# Notebook: nanobody edits against a plasmid stabilization protein

The target is a plasmid stabilization protein from Planctomycetia, possibly a single domain of it: MNGRISKRRAAERDLVDVFHYYLSKKTLKTARGFLTQAEATFERLAKMPSLGTRYHLPGRDDVEVRYMPISRFRMYIVFYRPATDGVEILRVIHGARDIESLAGLHPG
The starting binder is a nanobody, numbered straight along the chain: QVQLVESGGGLVQAEGSLRLSCLVSGDTFSGLFEGWYRQAPGKQREFVARILGDDIKFYADSVRGRFTISKDNSKKTLYLQMGSLQPEDTAVYYCRLFNGRSYWGQGTQVTVSS

Predicted starting complex, target first:
């Protein structure tokens, strides 16, 4: 029983941006490793959507958003929603960023 | 209710050290971003350091290598060890817990004299 993984366009851009960062600053192997570990993390969340920590969206108590570090690249944090049949990946953000001002955490 | 109380600030000479503490009372939230911010007179409050869970640490570029964030869950206390202090580090330092909701302390003054 494998849960579905869907990714918002912003999350896809985040993954591409981090890949290019590692490609430019490290190696192709590290950049590929990041994507592999991100996907493995998404698979864990799809199987167990309650695994991450609740993130309280201002003014949207009706929306469940959660976050969890990416395996082996734990400075990068996945923000996601549980969905009926898995998870929706909202953003993948470096934890030093100003998380309060993040766009793309709101549904719709 | 969550309350945060900072302590350990004071006057110190340049190149000196201080250790700030933030005692958290009330419900403790596992997995939150916990951190330190600072605000100098006439400037915007700025990020200093953050810890996620027990072990993932983030630092502003201006303090990396000089400051160390840590926490002691048994004492419900967040720490900031500040070394190699410079006059530019003079500010009110605030601790913060964050998971979309923000909880702030009242702040503790750090003054670094040349």
């Amino acid at each position: 029983m494998n849960g579905r993984i869907s990714k918002r366009r912003a999350a896809e851009r985040d993954l591409v941006d981090v890949f290019h960062y590692y490609l430019s600053k490290k190696t192709l192997k590290t950049a590929r490793g990041f994507l592999t570990q991100a996907e493995a993390t998404f698979e864990r969340l799809a199987k167990m959507p309650s695994l991450g920590t609740r993130y309280h969206l201002p003014g949207r108590d009706d929306v469940e958003v959660r976050y969890m570090p990416i395996s082996r690249f734990r400075m990068y944090i996945v923000f996601y929603r549980p969905a009926t049949d898995g998870v929706e990946i909202l953003r993948v953000i470096h934890g030093a960023r100003d998380i309060e001002s993040l766009a793309g955490l709101h549904p719709g | 209710q969550v309350q945060l109380v900072e302590s350990g600030g004071g006057l110190v000479q340049a190149e000196g050290s201080l250790r700030l503490s933030c005692l958290v009372s009330g419900d403790t939230f596992s997995g939150l971003f916990e951190g330190w911010y600072r605000q100098a007179p006439g400037k915007q409050r700025e990020f200093v350091a953050r810890i996620l869970g027990d072990d993932i640490k983030f630092y502003a570029d201006s303090v990396r290598g000089r400051f160390t964030i840590s926490k002691d869950n048994s004492k419900k206390t967040l720490y900031l060890q500040m070394g190699s202090l410079q006059p530019e580090d003079t500010a009110v330092y605030y601790c913060r817990l964050f998971n979309g909701r923000s909880y702030w302390g009242q702040g503790t003054q750090v003054t670094v004299s040349s």
Nothing here was measured in an experiment; the structures and the binding outcomes are all computational predictions.

1. The first edit is F98K/N99P, two neighbors in the binder's CDR3. F98 packs on target Y55, I99 and E100, and N99 makes a backbone-to-backbone H-bond with target H56. F98K/N99P vs. the incumbent: predicted far weaker. The model finds no placement it trusts, so there are no new contacts to read. A likely reason is that lysine puts a charge where a greasy ring had been lying against I99. The starting design remains the incumbent.

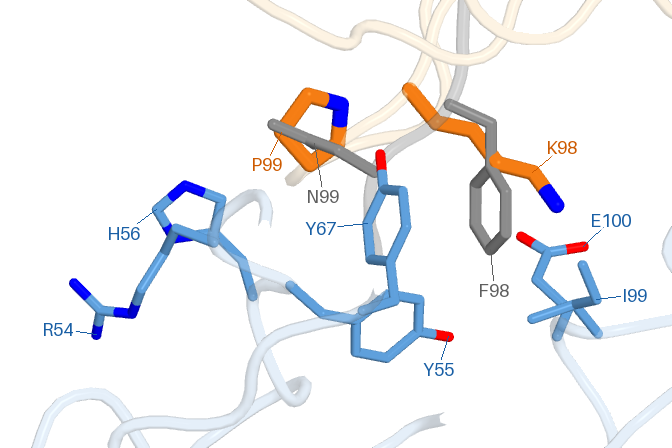
Close-up of F98K/N99P laid onto the earlier design's pose, with the old side chains gray, the new ones orange and target residues including Y55, H56, I99 and E100 blue. Throughout, dashed lines are the polar contacts of just the one model drawn; only those that persist from model to model count as bonds in the text.

2. The edit is R96A/N99H, again in CDR3. The binder's R96 forms a salt bridge with target E100, and N99 has the same backbone H-bond to H56 as before. Judged against the incumbent, R96A/N99H is predicted to confer much diminished binding to the target. Again no reliable pose comes out. Alanine has no charge to pair with E100, which probably hurts, though the share owed to N99H can't be separated. The incumbent stays.

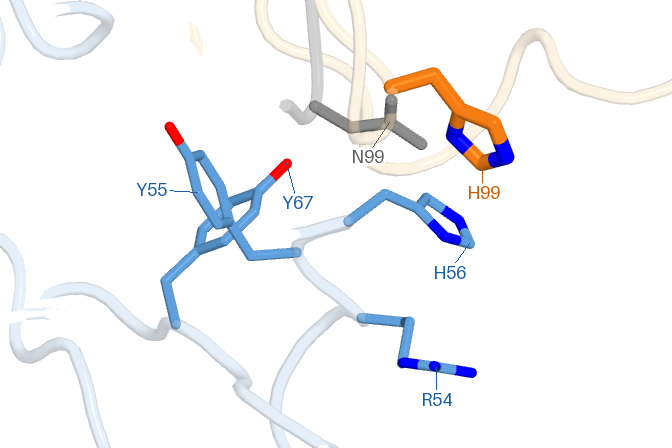
Close-up of N99H laid onto the earlier design's pose, with target residues R54, Y55, H56 and Y67.

3. The edit is R50V/L52Q in CDR2. The binder's R50 side chain H-bonds to the backbone of target G95 and R97, while L52 only grazes Y67, P69 and I77. Now, when it comes to R50V/L52Q, predicted binding to the target gets worse, though not drastically. The binder shifts on the target. V50 packs on M75 and A96, and Q52 packs on R74 and M75 and H-bonds to the backbone of R74. F58 gives up G95 and A96, and G31 loses its backbone H-bond to Y67. Valine can't replace arginine's H-bonds, which may be part of the cost. The incumbent stays.

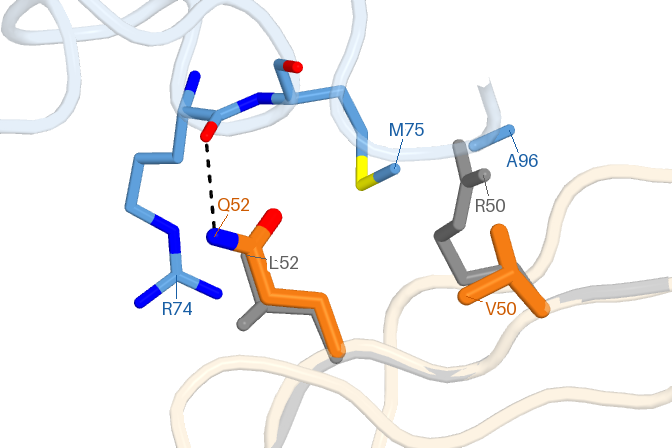
Close-up of R50V/L52Q with the old binder laid onto the new pose, showing target R74, M75 and A96.

4. The edit is G100S, alone, in CDR3. The binder's G100 lightly brushes target Y55, H56 and P58. Once G100S is introduced, the binder becomes, by prediction, a far weaker binder. The modelled complex no longer settles into a dependable arrangement. Since this edit stands alone, the loss belongs to it. Serine is small, but it is still bigger than glycine, and there may be no room for a side chain here. The incumbent stays.

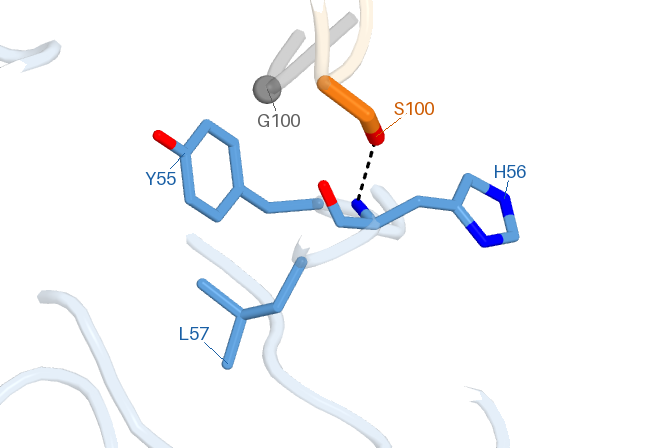
Close-up of G100S, with target residues Y55, H56 and L57.

5. The edit is G31I/I56N, one change in CDR1 and one in CDR2. The binder's G31 makes a backbone H-bond to target Y67, and I56 packs on P69 and R74. Note re G31I/I56N: it improves modelled affinity for the target. The pose moves. I31 and N56 themselves make only light contact, with Y55 and with P69 and R74 respectively. Nearby, F29 now packs on H56, and S30 packs on P58 and H-bonds to the backbone of H56. In exchange, CDR3 loses its contacts with Y55 and H56 from F98, N99 and R101. The gain may come from CDR1 sitting closer, but the two edits can't be credited separately. This design becomes the incumbent.

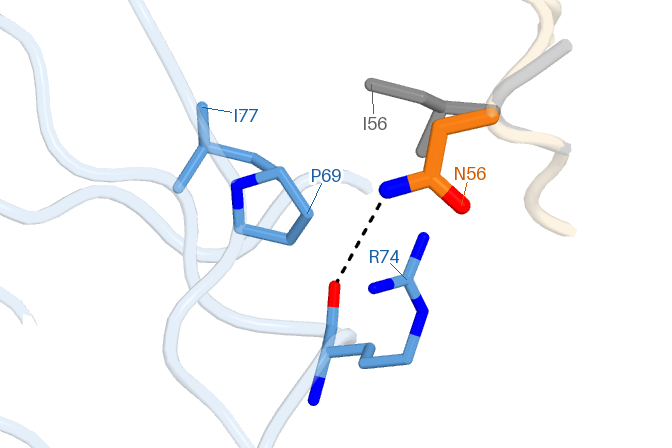
Close-up of I56N with the old binder laid onto the new pose, showing target P69, R74 and I77.

6. The edit is S30P/F58M. In CDR1, the binder's S30 packs on target P58 and its side chain H-bonds to the backbone of H56. In CDR2, F58 packs on M75, I77, G95 and A96. S30P/F58M vs. the incumbent: predicted far weaker. No trustworthy pose is returned. Proline's side chain can't make serine's H-bond, and methionine lacks the aromatic ring, so either loss could matter. The incumbent stays.

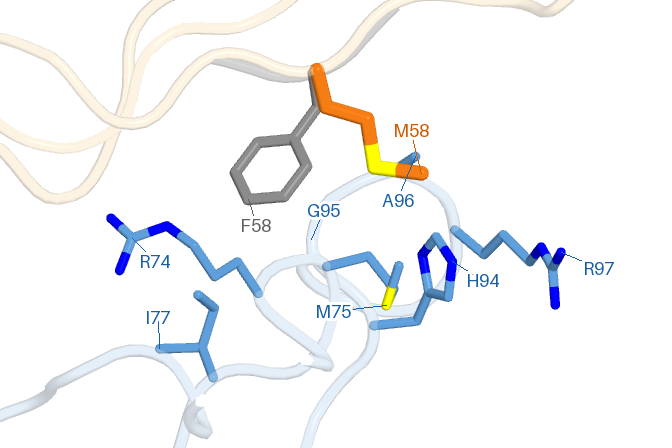
Close-up of F58M laid onto the earlier design's pose, with target residues including M75, I77, G95 and A96.

7. The edit is F33L/G53R. The binder's F33, in CDR1, packs on target I99. G53, in CDR2, makes a backbone H-bond to Y67. Judged against the incumbent, F33L/G53R is predicted to confer much diminished binding to the target. The model can't place the variant with any confidence. Leucine offers no ring, and arginine brings bulk and charge to a spot that had no side chain. Which of these does the harm is open. The incumbent stays.

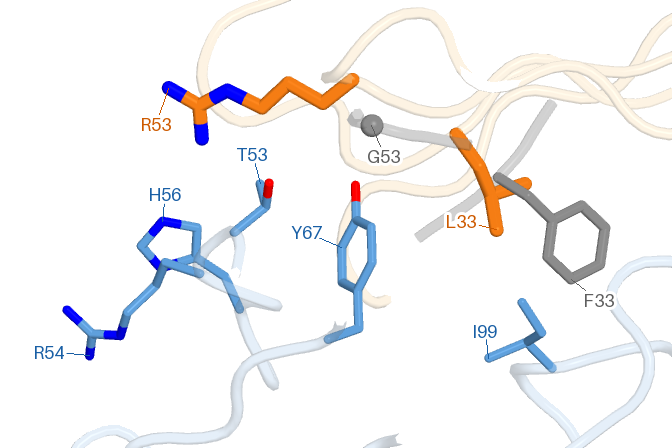
Close-up of F33L/G53R, with target residues including T53, Y67 and I99.

8. The edit is N56F, alone, in CDR2. The binder's N56 makes only slight contact with target P69 and R74. Now, when it comes to N56F, predicted binding to the target gets better. F56 packs on Y67 and P69, and N99 newly packs on P58, while G53 loses its backbone H-bond to Y67. A large aromatic ring probably suits this greasy patch better than a small polar side chain. The gain is the edit's own, and the design becomes the incumbent.

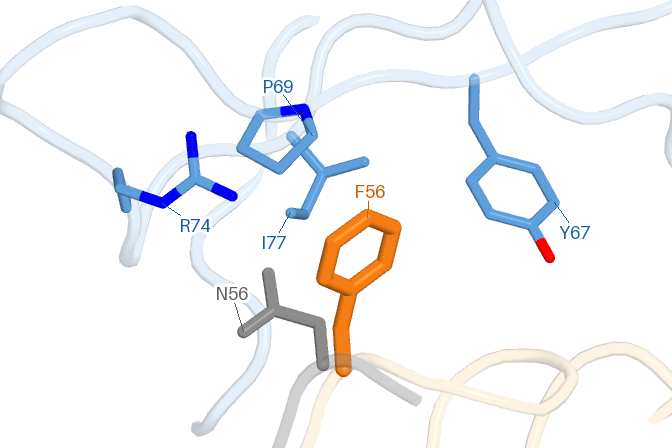
Close-up of N56F, with target residues Y67, P69, R74 and I77.

9. The edit is F33V/F58V. The binder's F33 packs on target I99 and L102, and F58 packs on M75, I77, G95 and A96. Once F33V/F58V is introduced, the binder becomes, by prediction, a far weaker binder. The interface can't be modelled reliably. Valine is smaller than phenylalanine and has no ring, so both positions probably lose packing surface. The incumbent stays.

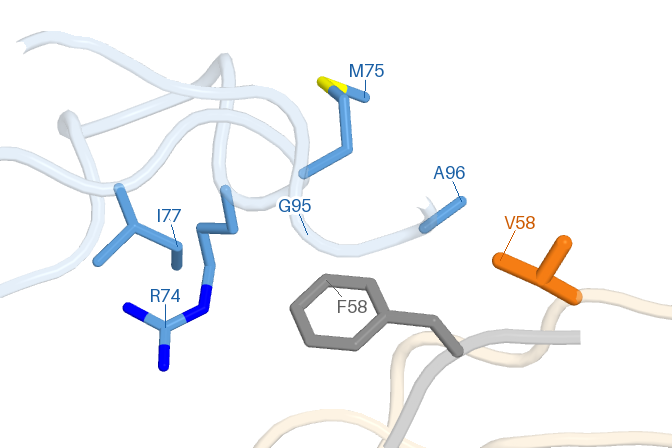
Close-up of F58V, with target residues R74, M75, I77, G95 and A96.

10. The edit is F58M/R96Y. The binder's F58 packs on the same four target residues, M75, I77, G95 and A96. R96 packs on I99 and holds its salt bridge with E100. Note re F58M/R96Y: it greatly weakens predicted affinity for the target. No firm pose emerges. Tyrosine carries no positive charge to pair with E100, and methionine again gives up the ring. The two effects remain tangled. The incumbent stays.

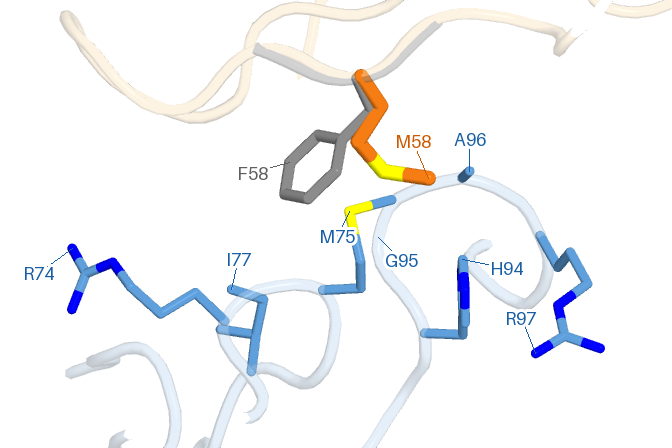
Close-up of F58M laid onto the earlier design's pose, with target residues including M75, I77, G95 and A96.

11. The edit is I31L/R50N. The binder's I31 grazes target Y55. R50 H-bonds through its side chain to the backbone of G95 and A96, and also packs on I99. I31L/R50N vs. the incumbent: predicted weaker. L31 still only grazes Y55, while N50 keeps the H-bond to G95 but not the one to A96 or the packing on I99. Elsewhere, F29 lets go of H56 and F33 trades L102 for G95, though S102 picks up an H-bond to E100. Asparagine is shorter than arginine, which may explain the lost contacts. The incumbent stays.

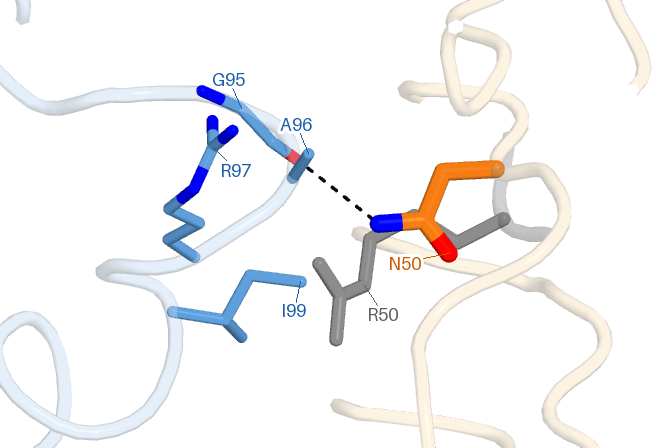
Close-up of R50N, with target residues G95, A96, R97 and I99.

12. The edit is L32Y/L52Y. The binder's L32, in CDR1, packs on target Y55, Y67 and F79. L52, in CDR2, packs on Y67 and I77. Judged against the incumbent, L32Y/L52Y is predicted to confer much diminished binding to the target. Y52 keeps its contacts and adds packing and an H-bond at G95, but Y32 holds no lasting contact with the target. F29 and S30 also lose H56 and P58, although I31 and F33 gain some packing. Tyrosine's size and polar hydroxyl may not suit the spot L32 fills. The incumbent stays.

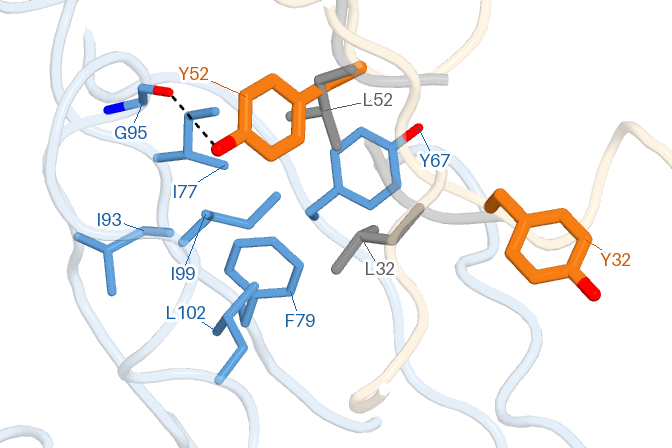
Close-up of L32Y/L52Y, with target residues including Y67, I77, F79 and G95.

13. The edit is K57M/F98W. The binder's K57, in CDR2, has no lasting contact with the target, and F98, in CDR3, packs on target I99 and L102. Now, when it comes to K57M/F98W, predicted binding to the target gets better. M57 still touches nothing steadily. W98 keeps I99 and L102 and adds A103 and H106. Tryptophan's larger aromatic surface is the likelier source of the gain, though K57M was never tried apart from it. This design becomes the incumbent.

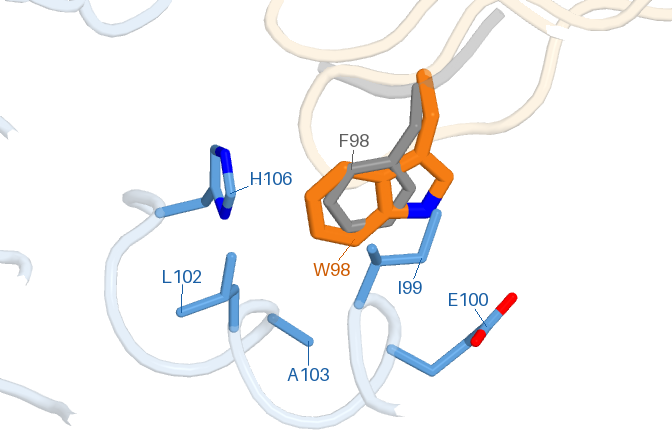
Close-up of F98W, with target residues I99, E100, L102, A103 and H106.

14. The edit is Y59R/R96F. The binder's Y59, in CDR2, skims target A96, and R96 forms its salt bridge with E100. Once Y59R/R96F is introduced, the binder becomes, by prediction, a weaker binder. R59 finds no steady partner on the target, and F96 packs on I99 instead of pairing with E100. Greasy packing probably doesn't make up for the lost charge pair. The incumbent stays.

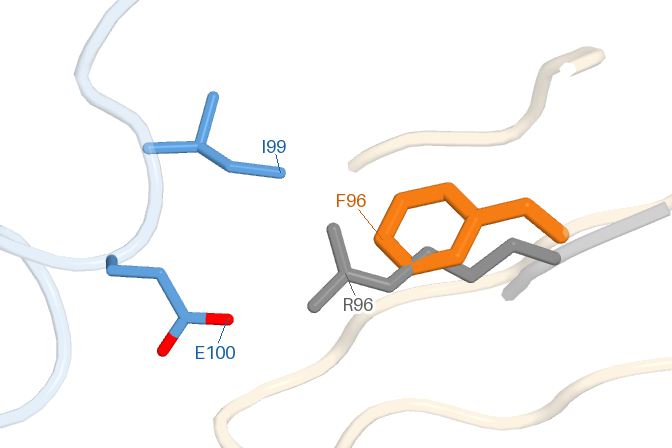
Close-up of R96F, with target residues I99 and E100.

15. The edit is L32F/R50G. The binder's L32 packs on target Y55, Y67 and F79. R50 packs on I99 and H-bonds to the backbone of G95 and A96. Note re L32F/R50G: it greatly weakens predicted affinity for the target. The model offers no pose worth reading. Glycine has no side chain to supply R50's contacts, which is a plausible cause, but L32F may share in it. The incumbent stays.

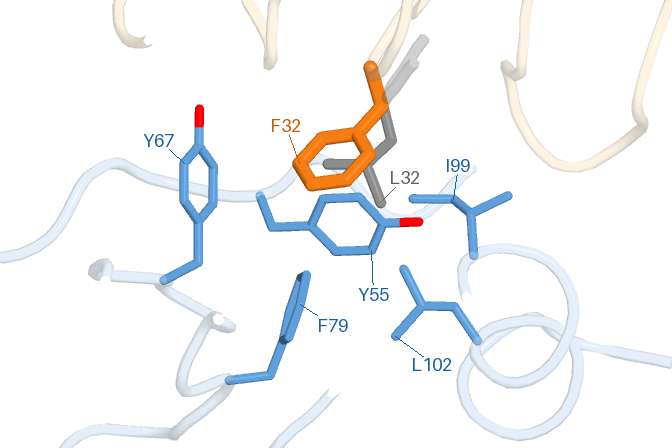
Close-up of L32F, with target residues Y55, Y67, F79, I99 and L102.

16. The edit is L32K/F56I. The binder's L32 packs on the same three target rings, Y55, Y67 and F79, and F56 packs on Y67 and P69. L32K/F56I vs. the incumbent: predicted far weaker. The prediction gives no settled complex. Lysine's charge is likely a poor fit among those rings, while isoleucine gives up F56's aromatic surface. The incumbent stays.

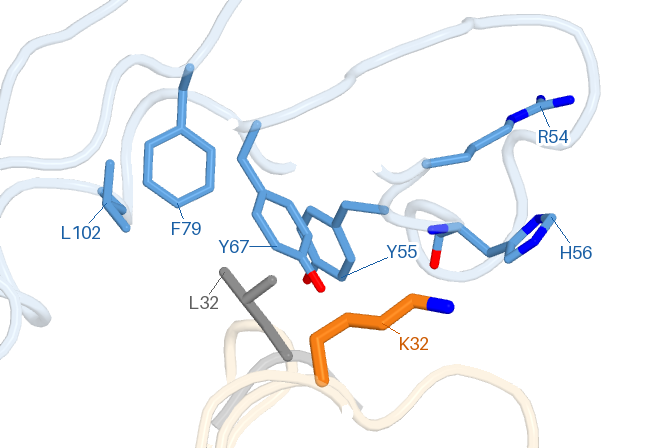
Close-up of L32K laid onto the earlier design's pose, with target residues including Y55, Y67 and F79.

17. The edit is L32I/G100D. The binder's L32 is placed as before, on target Y55, Y67 and F79, and G100 comes just within reach of H106. Judged against the incumbent, L32I/G100D is predicted to confer much diminished binding to the target. No pose can be relied on. Isoleucine is as greasy as leucine, so aspartate's added bulk and charge at the glycine looks the likelier problem, though the pair can't be split. The incumbent stays.

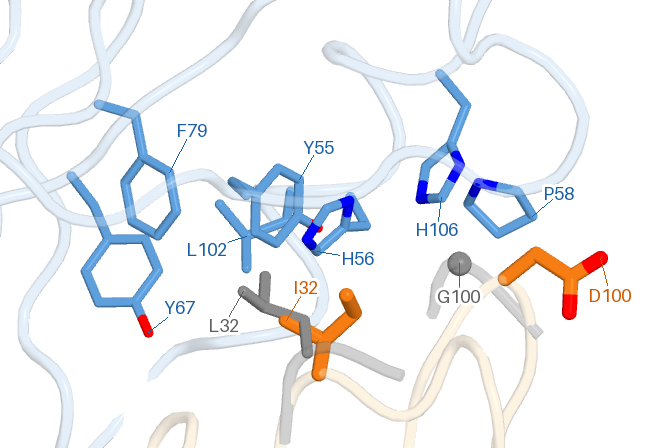
Close-up of L32I/G100D, with target residues including Y55, Y67, F79 and H106.

18. The edit is I31F/F33W, both in CDR1. The binder's I31 grazes target Y55, and F33 packs on I99 and L102. Now, when it comes to I31F/F33W, predicted binding to the target gets far worse. F31 still only grazes Y55, and W33 keeps I99 and L102 while adding I93 and G95. Yet F29 loses H56, S30 loses its packing on P58, and N99 loses a backbone H-bond to Y55. The added bulk may disturb these neighbors, but the contacts don't fully account for so large a drop. The incumbent stays.

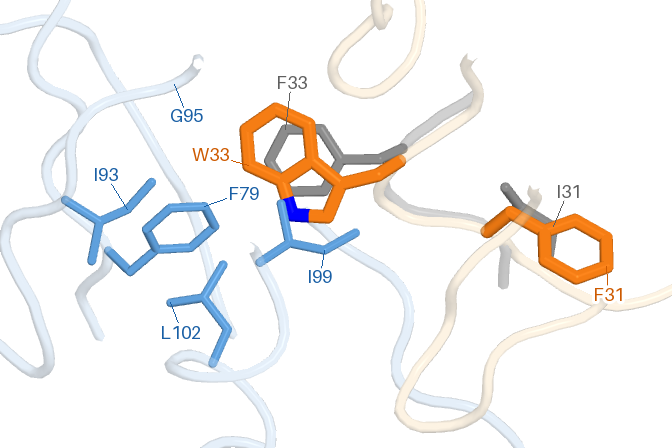
Close-up of I31F/F33W, with target residues including I93, G95, I99 and L102.

The best design of the run is therefore the incumbent from round 13, which carries G31I, I56F, K57M and F98W relative to the start. It is predicted to bind far more strongly than the starting design, with a confidently modelled interface.

The final design: QVQLVESGGGLVQAEGSLRLSCLVSGDTFSILFEGWYRQAPGKQREFVARILGDDFMFYADSVRGRFTISKDNSKKTLYLQMGSLQPEDTAVYYCRLWNGRSYWGQGTQVTVSS

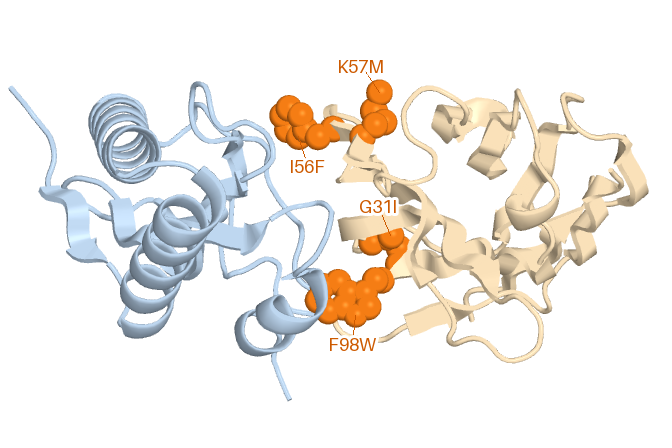
The whole final complex, with the target pale blue, the binder pale orange and the side chains that differ from the start shown as orange spheres.

What this target wants from a binder, as far as the predictions go, is mostly greasy and aromatic surface, pinned by a few polar contacts. The clearest lesson is at position 56, where phenylalanine against target Y67 and P69 is favored over asparagine in a single edit. At 98, the predictions favor a large aromatic, with tryptophan reaching I99, L102, A103 and H106; lysine there came with a large loss.

F33 and F58 are best left as phenylalanine. Smaller replacements at either, and tryptophan at 33, all came with large losses, though always beside a second edit. L32 likewise looks best as leucine among Y55, Y67 and F79, since tyrosine, phenylalanine, lysine and isoleucine all fared badly in pairs.

Arginine is favored at two positions: R50, for H-bonds to the backbone of G95 and A96, and R96, for its salt bridge with E100. Every replacement tried at either was in a losing pair. S30 is worth keeping for its H-bond to the backbone of H56, though proline was the only alternative tried.

At G100, avoid adding a side chain: serine alone was enough for a large predicted loss. Arginine at G53 and proline or histidine at N99 also look unwise, with less certainty, because each was tried only alongside another change. Isoleucine at 31 and methionine at 57 belong to the best design, but their own contributions remain unknown.